# Editing a minibinder against a Rhizobiaceae DUF4188 protein

The surface that this minibinder covers on its target, a DUF4188 domain-containing protein from Rhizobiaceae, is built from helices, strands and loops. One helix presents histidine, tyrosine and methionine beside a serine and an arginine. Nearby lie further aromatic side chains and loops whose backbone is available for hydrogen bonding.

Target sequence: MIIYRIEHGESGRGAFAAGLARTHDEFSGSDHSAYDHPGPIGEWDTELHSQYMRGELDSHYFGCRSKTQLRSWFRSSPGRRAMAKAGGVMVTYEAPREAIAMGRTQLAFDMNRATKLSSVPADQW

The binder has 68 residues and three helices.

Starting binder sequence: RLEELLEELKRIRDNFVEKGGLPTFENFEKFMKLVQKEKPRFRGLTEEEIKILEKKFLKYVKERRKEQ

Backbone model:
């Protein structure tokens, strides 16, 4: 199964931890903020969050099942250009289905069972 | 006691975000129900204690968003 996620290329940290989401939002306006994405802990991803809180996802990292889903997080073209300028990349992984916990707005995949397939600048996908 | 619980709520959010998860903890009512389901130490809180946690946690979240 293919996974898509934004990372800081040099550090490998995710978009939020690396400040890339803030960078995206600074160039996007409030309508395109990743924080305004419907991330419904109690509505859409309840079981995924329960698995997380139970410690079932300790080796897992979060990403998207499609470019469309990832773009729903980072909807602004100027925002994505700003992320790329700050060193942001879009990384593609492959992992077996058994290594993936599915949610509606995101998924979690076991990084120890994932293979990195490609990396492109955050504005080139 | 509330300070320790608040620090655990912060840690739950911060680790989730570190792993790249969407930081969706602003719906505190839903977040707290889920935390209470999975972590017994959060059960038995009074309505006032929950309001205190909510106020402090959401203030923390607002400040972290400025950096993330």
């Amino acid at each position: 199964m293919i996974i898509y996620r934004i990372e800081h290329g040099e550090s490998g940290r995710g978009a939020f931890a690396a400040g890339l989401a803030r960078t995206h939002d600074e160039f996007s306006g409030s309508d395109h903020s990743a924080y305004d994405h419907p991330g419904p802990i109690g509505e859409w991803d309840t079981e995924l969050h329960s698995q997380y809180m139970r410690g079932e996802l300790d080796s897992h990292y979060f990403g998207c099942r499609s470019k469309t889903q990832l773009r729903s997080w980072f909807r602004s073209s100027p925002g994505r250009r700003a992320m790329a300028k700050a060193g942001g990349v879009m990384v593609t992984y492959e992992a077996p289905r058994e290594a993936i916990a599915m949610g509606r707005t995101q998924l979690a995949f076991d990084m120890n069972r994932a293979t990195k397939l490609s990396s492109v600048p955050a504005d080139q996908w | 006691r509330l300070e320790e619980l608040l620090e655990e709520l912060k840690r739950i959010r911060d680790n989730f975000v570190e792993k790249g998860g969407l930081p969706t903890f602003e719906n505190f009512e839903k977040f707290m129900k889920l935390v209470q389901k999975e972590k017994p130490r959060f059960r038995g809180l009074t309505e006032e204690e929950i309001k205190i946690l909510e106020k402090k946690f959401l203030k923390y979240v607002k400040e972290r968003r400025k950096e993330q």

The end of binder helix 1 and the following loop meet the target's aromatic residues, helix 2 lies against the target helix bearing Met53, and the C-terminus reaches target Ala21 and Arg22. All structures and binding changes described here are computed predictions, unconfirmed by measurement. Each round edits the baseline, meaning the best binder so far.

## Round 1: Leu22 to Lys and Gln68 to Phe

Changing binder Leu22 to Lys and Gln68 to Phe is predicted to impair binding severely. Leu22, in the loop after helix 1, rests against target Phe16, Trp73 and Gln106, while the terminal Gln68 pairs its backbone with target Ala21 and Arg22. The variant cannot be placed reliably on the target. A charge among aromatic rings is a plausible cause, although this round alone cannot separate the edits. Neither is kept.

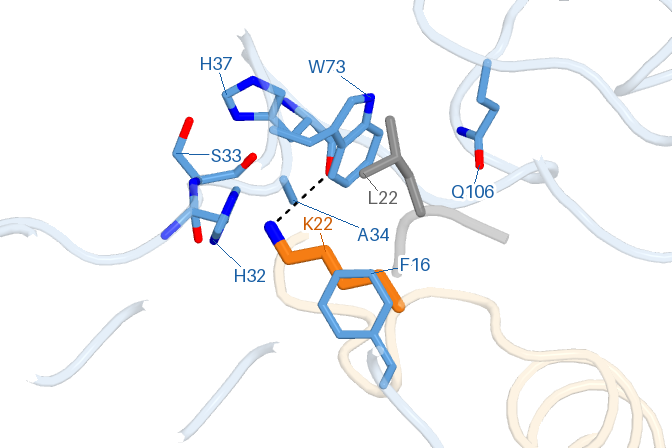
Binder Leu22 to Lys near target Phe16, Trp73 and Gln106, with the old side chain gray, the new one orange and target residues blue. The close-ups each come from a single predicted structure, whose polar contacts are dashed; the text follows the consensus of the predictions, so the two can differ.

## Round 2: Asn15 to Arg

Editing Asn15 to Arg in binder helix 1 leaves predicted affinity about the same. A hydrogen bond to target Tyr52 gives way to a salt bridge with target Asp58. Elsewhere, binder Lys19 gains a hydrogen bond to the backbone of target His60, and binder Arg65 pairs with target Asp36. Polar groups must shed water to interact, which may offset these gains. The baseline retains Asn15.

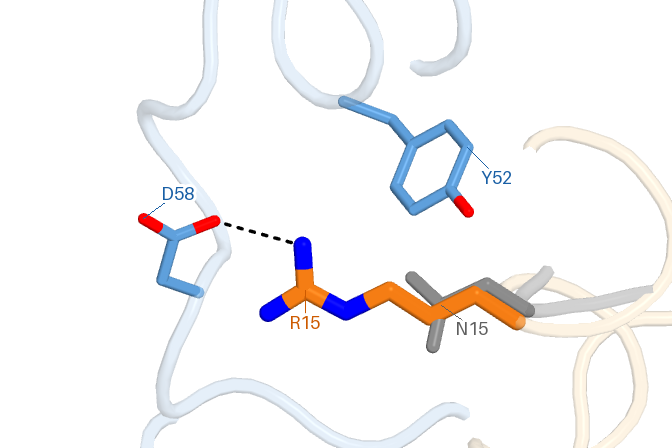
Binder Asn15 to Arg with target Tyr52 and Asp58.

## Round 3: Gln68 to Glu

The edit of Gln68 to Glu makes no appreciable difference in silico. Either residue touches target Phe16, forms backbone hydrogen bonds with target Ala21 and Arg22, and hydrogen bonds to target Tyr35. The added charge finds no new partner, and the baseline stands.

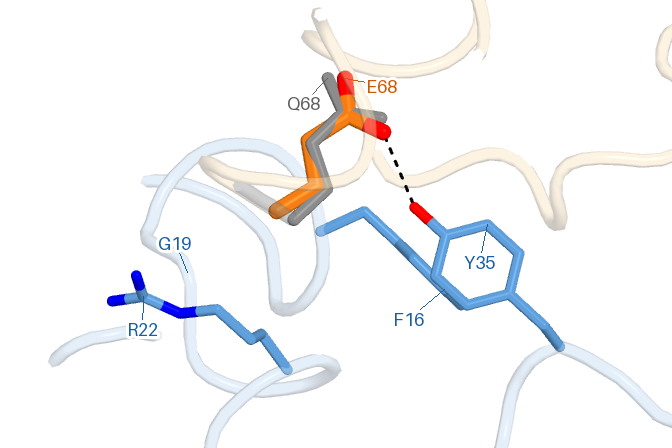
Binder Gln68 to Glu beside target Phe16, Arg22 and Tyr35.

## Round 4: Val17 to Trp and Arg65 to Trp

With Val17 to Trp in helix 1 and Arg65 to Trp in helix 3, the modelled interaction gets weaker. Trp17 keeps the contact with target Phe16, bonds to its backbone and reaches target Ala17. Trp65 leaves target Tyr35 for target Phe16, Ala21, Arg22 and Ser33. Meanwhile, binder Gln68 loses its hold on target Phe16, Ala21 and Arg22. The large rings may therefore gain their contacts by displacing the binder's own terminus. Both edits are dropped.

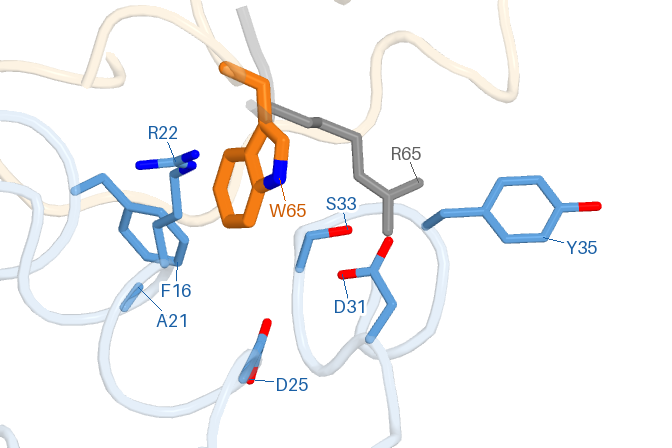
Binder Arg65 to Trp with target Phe16, Ala21, Arg22, Ser33 and Tyr35.

## Round 5: Phe16 to Ile and Phe25 to Ser

Changing binder Phe16 to Ile and Phe25 to Ser is strongly disfavored by the calculation. The binder's Phe16, in helix 1, nestles among target His49, Tyr52, Phe62 and Gln106, and its loop residue Phe25 also meets that histidine. No dependable bound structure emerges for the variant. Branched isoleucine and small serine probably cannot replace the broad ring faces, and both phenylalanines stay.

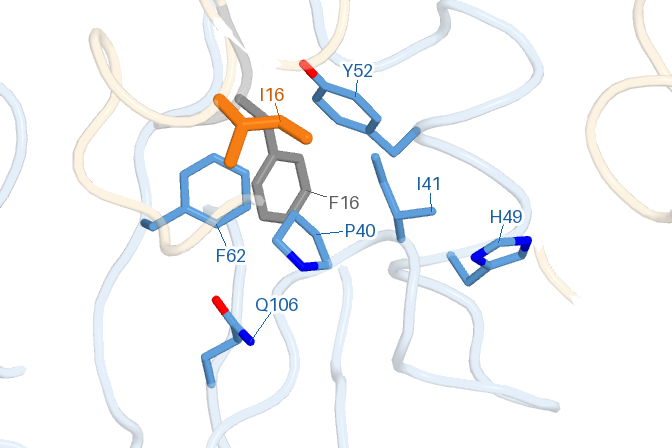
Binder Phe16 to Ile among target His49, Tyr52, Phe62 and Gln106.

## Round 6: Thr24 to Asn and Lys30 to Glu

Together, Thr24 to Asn and Lys30 to Glu are predicted to improve binding. In the binder loop, Thr24 only grazes target Ile41 and His49, whereas Asn24 hydrogen bonds to the backbone of target Ala34 and His37 and lies against target Tyr35 and Gly39. In helix 2, position 30 touches target Gly42 before and after the edit.

An amide can both donate and accept hydrogen bonds, so it suits an exposed backbone. That makes Asn24 an attractive explanation, but the charge reversal at position 30 may also contribute. Both edits enter the baseline.

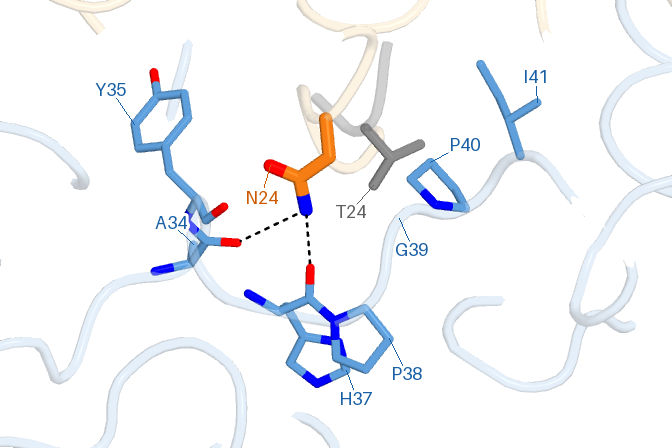
Binder Thr24 to Asn beside target Ala34, Tyr35, His37 and Gly39.

## Round 7: Gly20 to Trp and Gln68 to Asn

Predicted affinity is much lower after changing Gly20 to Trp and Gln68 to Asn. Gly20, just past helix 1, makes only glancing contact with target Arg5, Phe16, Phe62 and Trp73. Sparse contact need not mean spare room: tryptophan may crowd these residues or disturb a turn that requires glycine. Asn68 also shortens the terminal side chain near target Phe16. The variant's placement is too uncertain to distinguish these effects, and the baseline is unchanged.

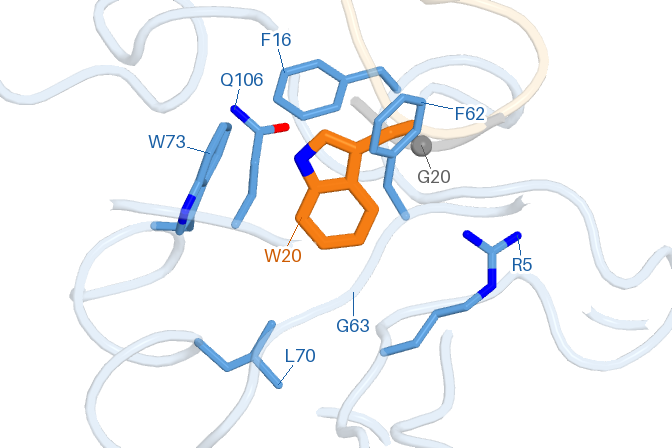
Binder Gly20 to Trp with target Arg5, Phe16, Phe62 and Trp73.

## Round 8: Glu38 to Pro and Arg65 to Leu

The variant combining Glu38 to Pro and Arg65 to Leu underperforms greatly in silico. Glu38, in helix 2, hydrogen bonds to target Ser50, lies along target Met53 and forms a salt bridge with target Arg54. Binder Arg65 leans on target Tyr35. The variant yields no trustworthy complex, but proline cannot make those polar interactions and tends to distort helices, so it is a reasonable suspect. Neither edit is carried forward.

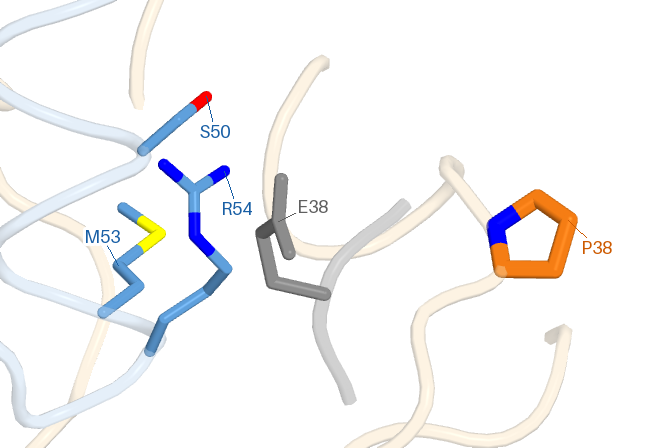
Binder Glu38 to Pro, superimposed on the baseline pose, with target Ser50, Met53 and Arg54.

## Round 9: Glu38 to Leu and Lys39 to Asn

Editing Glu38 to Leu and Lys39 to Asn is predicted to impair binding. Leu38 still touches target Met53 and Arg54 but gives up the salt bridge and the hydrogen bond to target Ser50. Just beyond helix 2, Lys39 bonds to the backbone of target Met53, while the shorter Asn39 finds no lasting partner. Nonpolar contact seems a poor substitute for these polar links, and the pair is discarded.

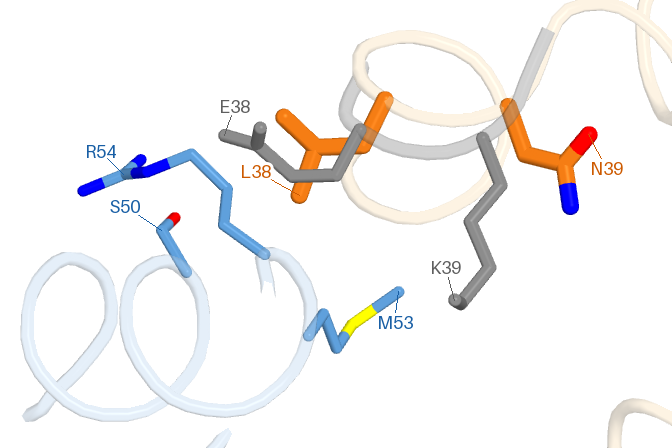
Binder Glu38 to Leu and Lys39 to Asn beside target Ser50, Met53 and Arg54.

## Round 10: Val17 to Phe and Lys19 to Phe

The modelled interaction gets much weaker with Val17 to Phe and Lys19 to Phe, both in helix 1. Val17 touches target Phe16. Lys19 runs along target Tyr61 and Phe62, bonds through its amino group to the backbone of target Asp58, and uses its own backbone to bond with target Arg5 and Phe62. Phenylalanine cannot reproduce this combination of flexible stem and polar tip, although bulk at position 17 may matter too. The new contacts cannot be modelled reliably, and the baseline stands.

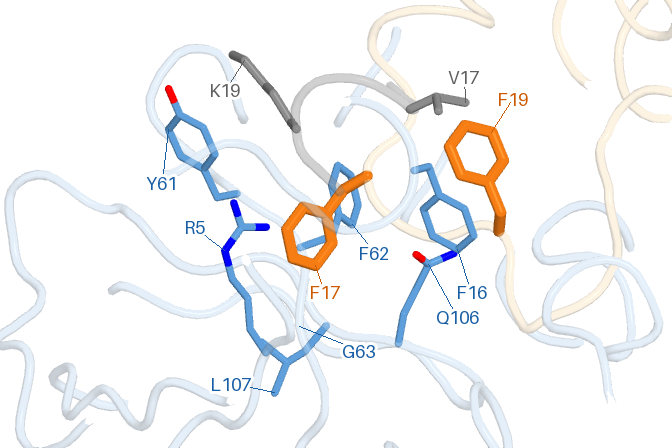
Binder Val17 to Phe and Lys19 to Phe, overlaid on the baseline pose, with target Arg5, Phe16, Tyr61 and Phe62.

## Round 11: Leu22 to Lys

On its own, Leu22 to Lys is heavily disfavored by the calculation. In this baseline the leucine sits among target His37, Trp73, Thr105 and Gln106, and the lysine variant has no well-defined bound position. This edit alone is thus enough for a large predicted loss, probably because charge is costly in a site suited to a hydrocarbon. Leu22 stays.

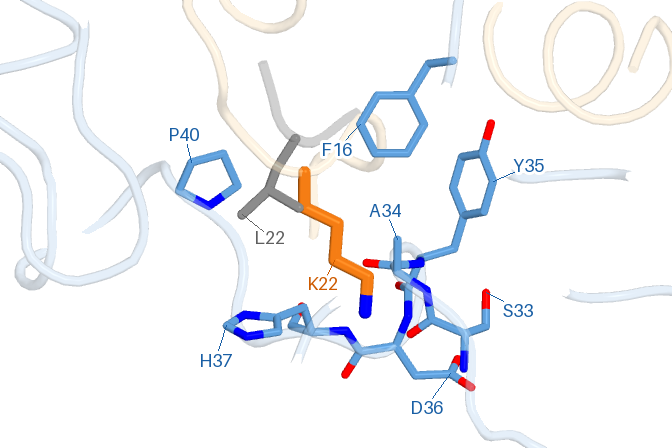
Binder Leu22 to Lys, superimposed on the baseline pose, near target Phe16, Tyr35, His37 and Pro40.

## Round 12: Gln68 to Glu

With Gln68 to Glu on the present baseline, predicted affinity is higher. Glu68 keeps the contact with target Phe16 and the backbone hydrogen bond with target Arg22, but loses the one with target Ala21. These contacts do not explain the gain. The same edit is neutral in round 3, before Asn24 and Glu30 are present, so its value may depend on context or partly reflect variation in the prediction. Glu68 joins the baseline.

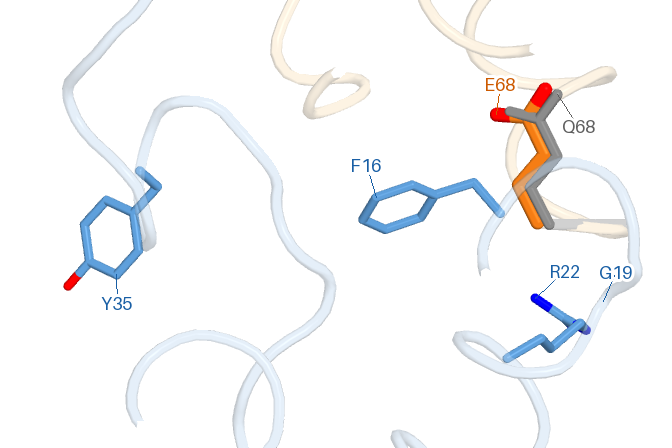
Binder Gln68 to Glu with target Phe16, Gly19, Arg22 and Tyr35.

## Round 13: Asn24 to Gln and Glu38 to Gln

Changing Asn24 to Gln and Glu38 to Gln is predicted to impair binding sharply. Asn24 now rests against target Ser33 and Ala34, whereas Gln24 bonds to the backbone of target Ala34 and His37, as asparagine does in round 6. Gln38 loses the hydrogen bond to target Ser50 and the salt bridge with target Arg54, and binder Phe31 and Lys39 both release target Met53. Read alongside round 9, this suggests that the carboxylate at position 38 matters, though neither round isolates it. Both edits are set aside.

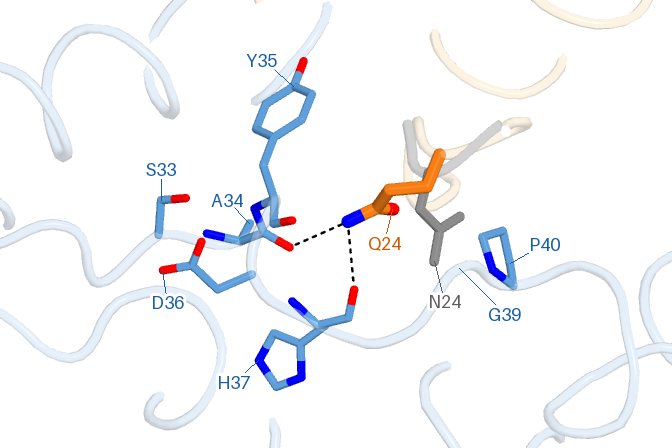
Binder Asn24 to Gln beside target Ser33, Ala34, Tyr35 and His37.

## Round 14: Lys19 to Ile and Gly20 to Met

The design with Lys19 to Ile and Gly20 to Met underperforms by a wide margin in silico. Isoleucine lacks the amino group that reaches the backbone of target Asp58, and methionine adds bulk where glycine sits close to target Phe62 and Trp73. Either could upset the end of helix 1, but there is no credible complex to inspect. The baseline keeps both original residues.

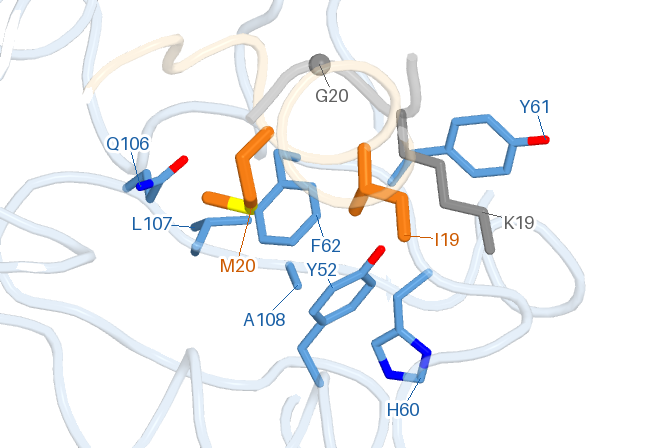
Binder Lys19 to Ile and Gly20 to Met, overlaid on the baseline pose, with target Tyr61, Phe62 and Gln106.

## Round 15: Leu22 to Lys

Applied to the baseline containing Glu68, Leu22 to Lys again gives far lower predicted affinity. This time the complex can be examined. Lys22 still touches target Phe16 and Trp73 and hydrogen bonds to the backbone of target Tyr35 and His37. However, binder positions 16 and 22 both lose target Gln106, and binder Glu68 loses its bond to target Arg22. The new hydrogen bonds apparently cannot repay these losses and the cost of removing a charge from water. Leucine is retained.

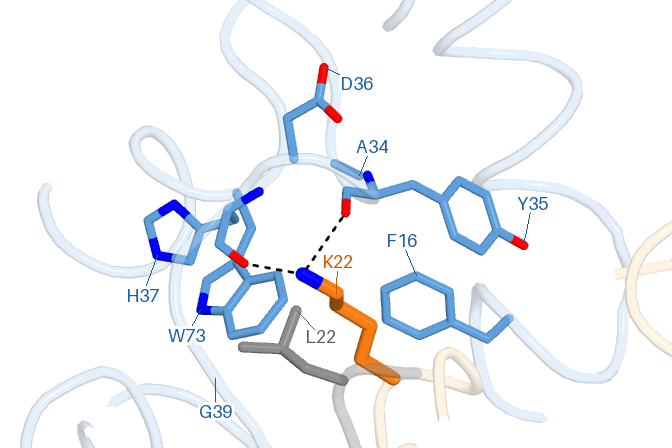
Binder Leu22 to Lys among target Phe16, Tyr35, His37 and Trp73.

## Round 16: Glu26 to Lys

The edit of Glu26 to Lys in the binder loop makes the modelled interaction much weaker. Glu26 lies against target Ser33 and hydrogen bonds to the backbone of target Ala34, while Lys26 makes no persistent contact. A carboxylate can accept a hydrogen bond from a backbone NH and a charged lysine cannot, which may account for the loss. Glu26 remains.

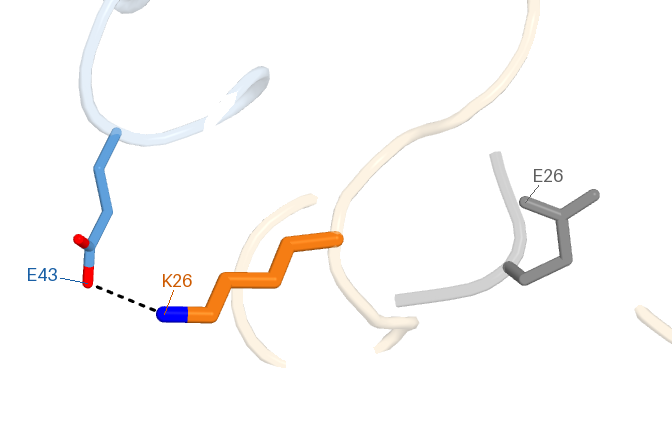
Binder Glu26 to Lys with target Glu43, the baseline binder being superimposed on the variant's pose.

## Round 17: Phe16 to Ser

Changing binder Phe16 to Ser is strongly disfavored by the calculation. Serine is too small to replace the ring between target His49, Tyr52, Phe62 and Gln106, and the variant cannot be positioned with confidence. This single edit supports the inference from round 5 that the ring anchors the interface. It is not adopted.

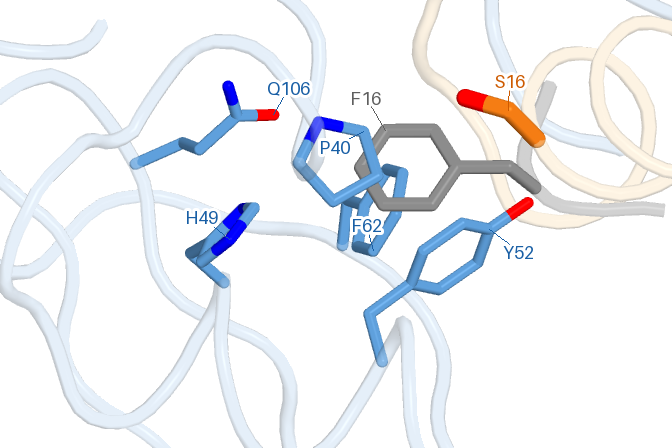
Binder Phe16 to Ser with target His49, Tyr52, Phe62 and Gln106.

## The resulting design

The best design overall comes from round 12 and carries Thr24 to Asn, Lys30 to Glu and Gln68 to Glu. It far outperforms the starting binder in silico, and its interface is predicted with confidence.

Final binder sequence: RLEELLEELKRIRDNFVEKGGLPNFENFEEFMKLVQKEKPRFRGLTEEEIKILEKKFLKYVKERRKEE

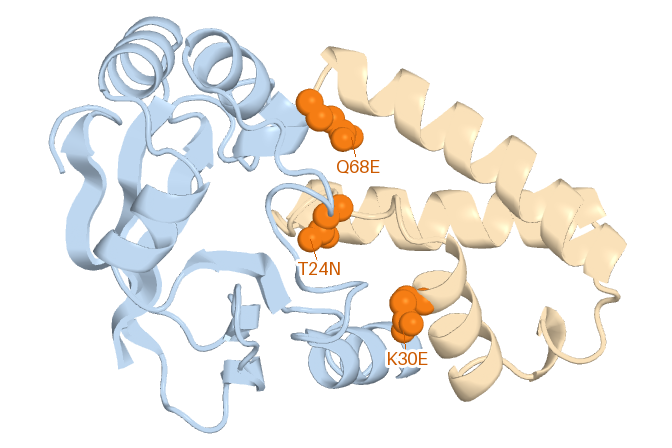
The final complex, with the target pale blue, the binder pale orange and side chains that differ from the start as orange spheres.

## What this target wants from a binder

The predictions favor an aromatic ring at binder position 16 and a nonpolar side chain at 22, both set among the target's aromatic residues. They also favor glutamate at 26, facing the backbone of target Ala34. Single edits support each of these choices over the replacement tested.

Paired edits give less certain support to lysine at 19, glycine at 20, and glutamate at 38, which engages target Ser50 and Arg54. Binder Asn24 and Glu30 are favored as a pair, and Glu68 is favored only in their company. Binder Phe31, Leu34 and Val35 cover target Met53 in the model but remain untested.

The predictions argue against lysine at 22 or 26 and against shrinking the ring at 16. More tentatively, they disfavor bulky residues at 17 and 20 and removal of the carboxylate at 38. They favor keeping the nonpolar anchors intact and surrounding them with polar groups matched to the target's loop backbone and helix surface.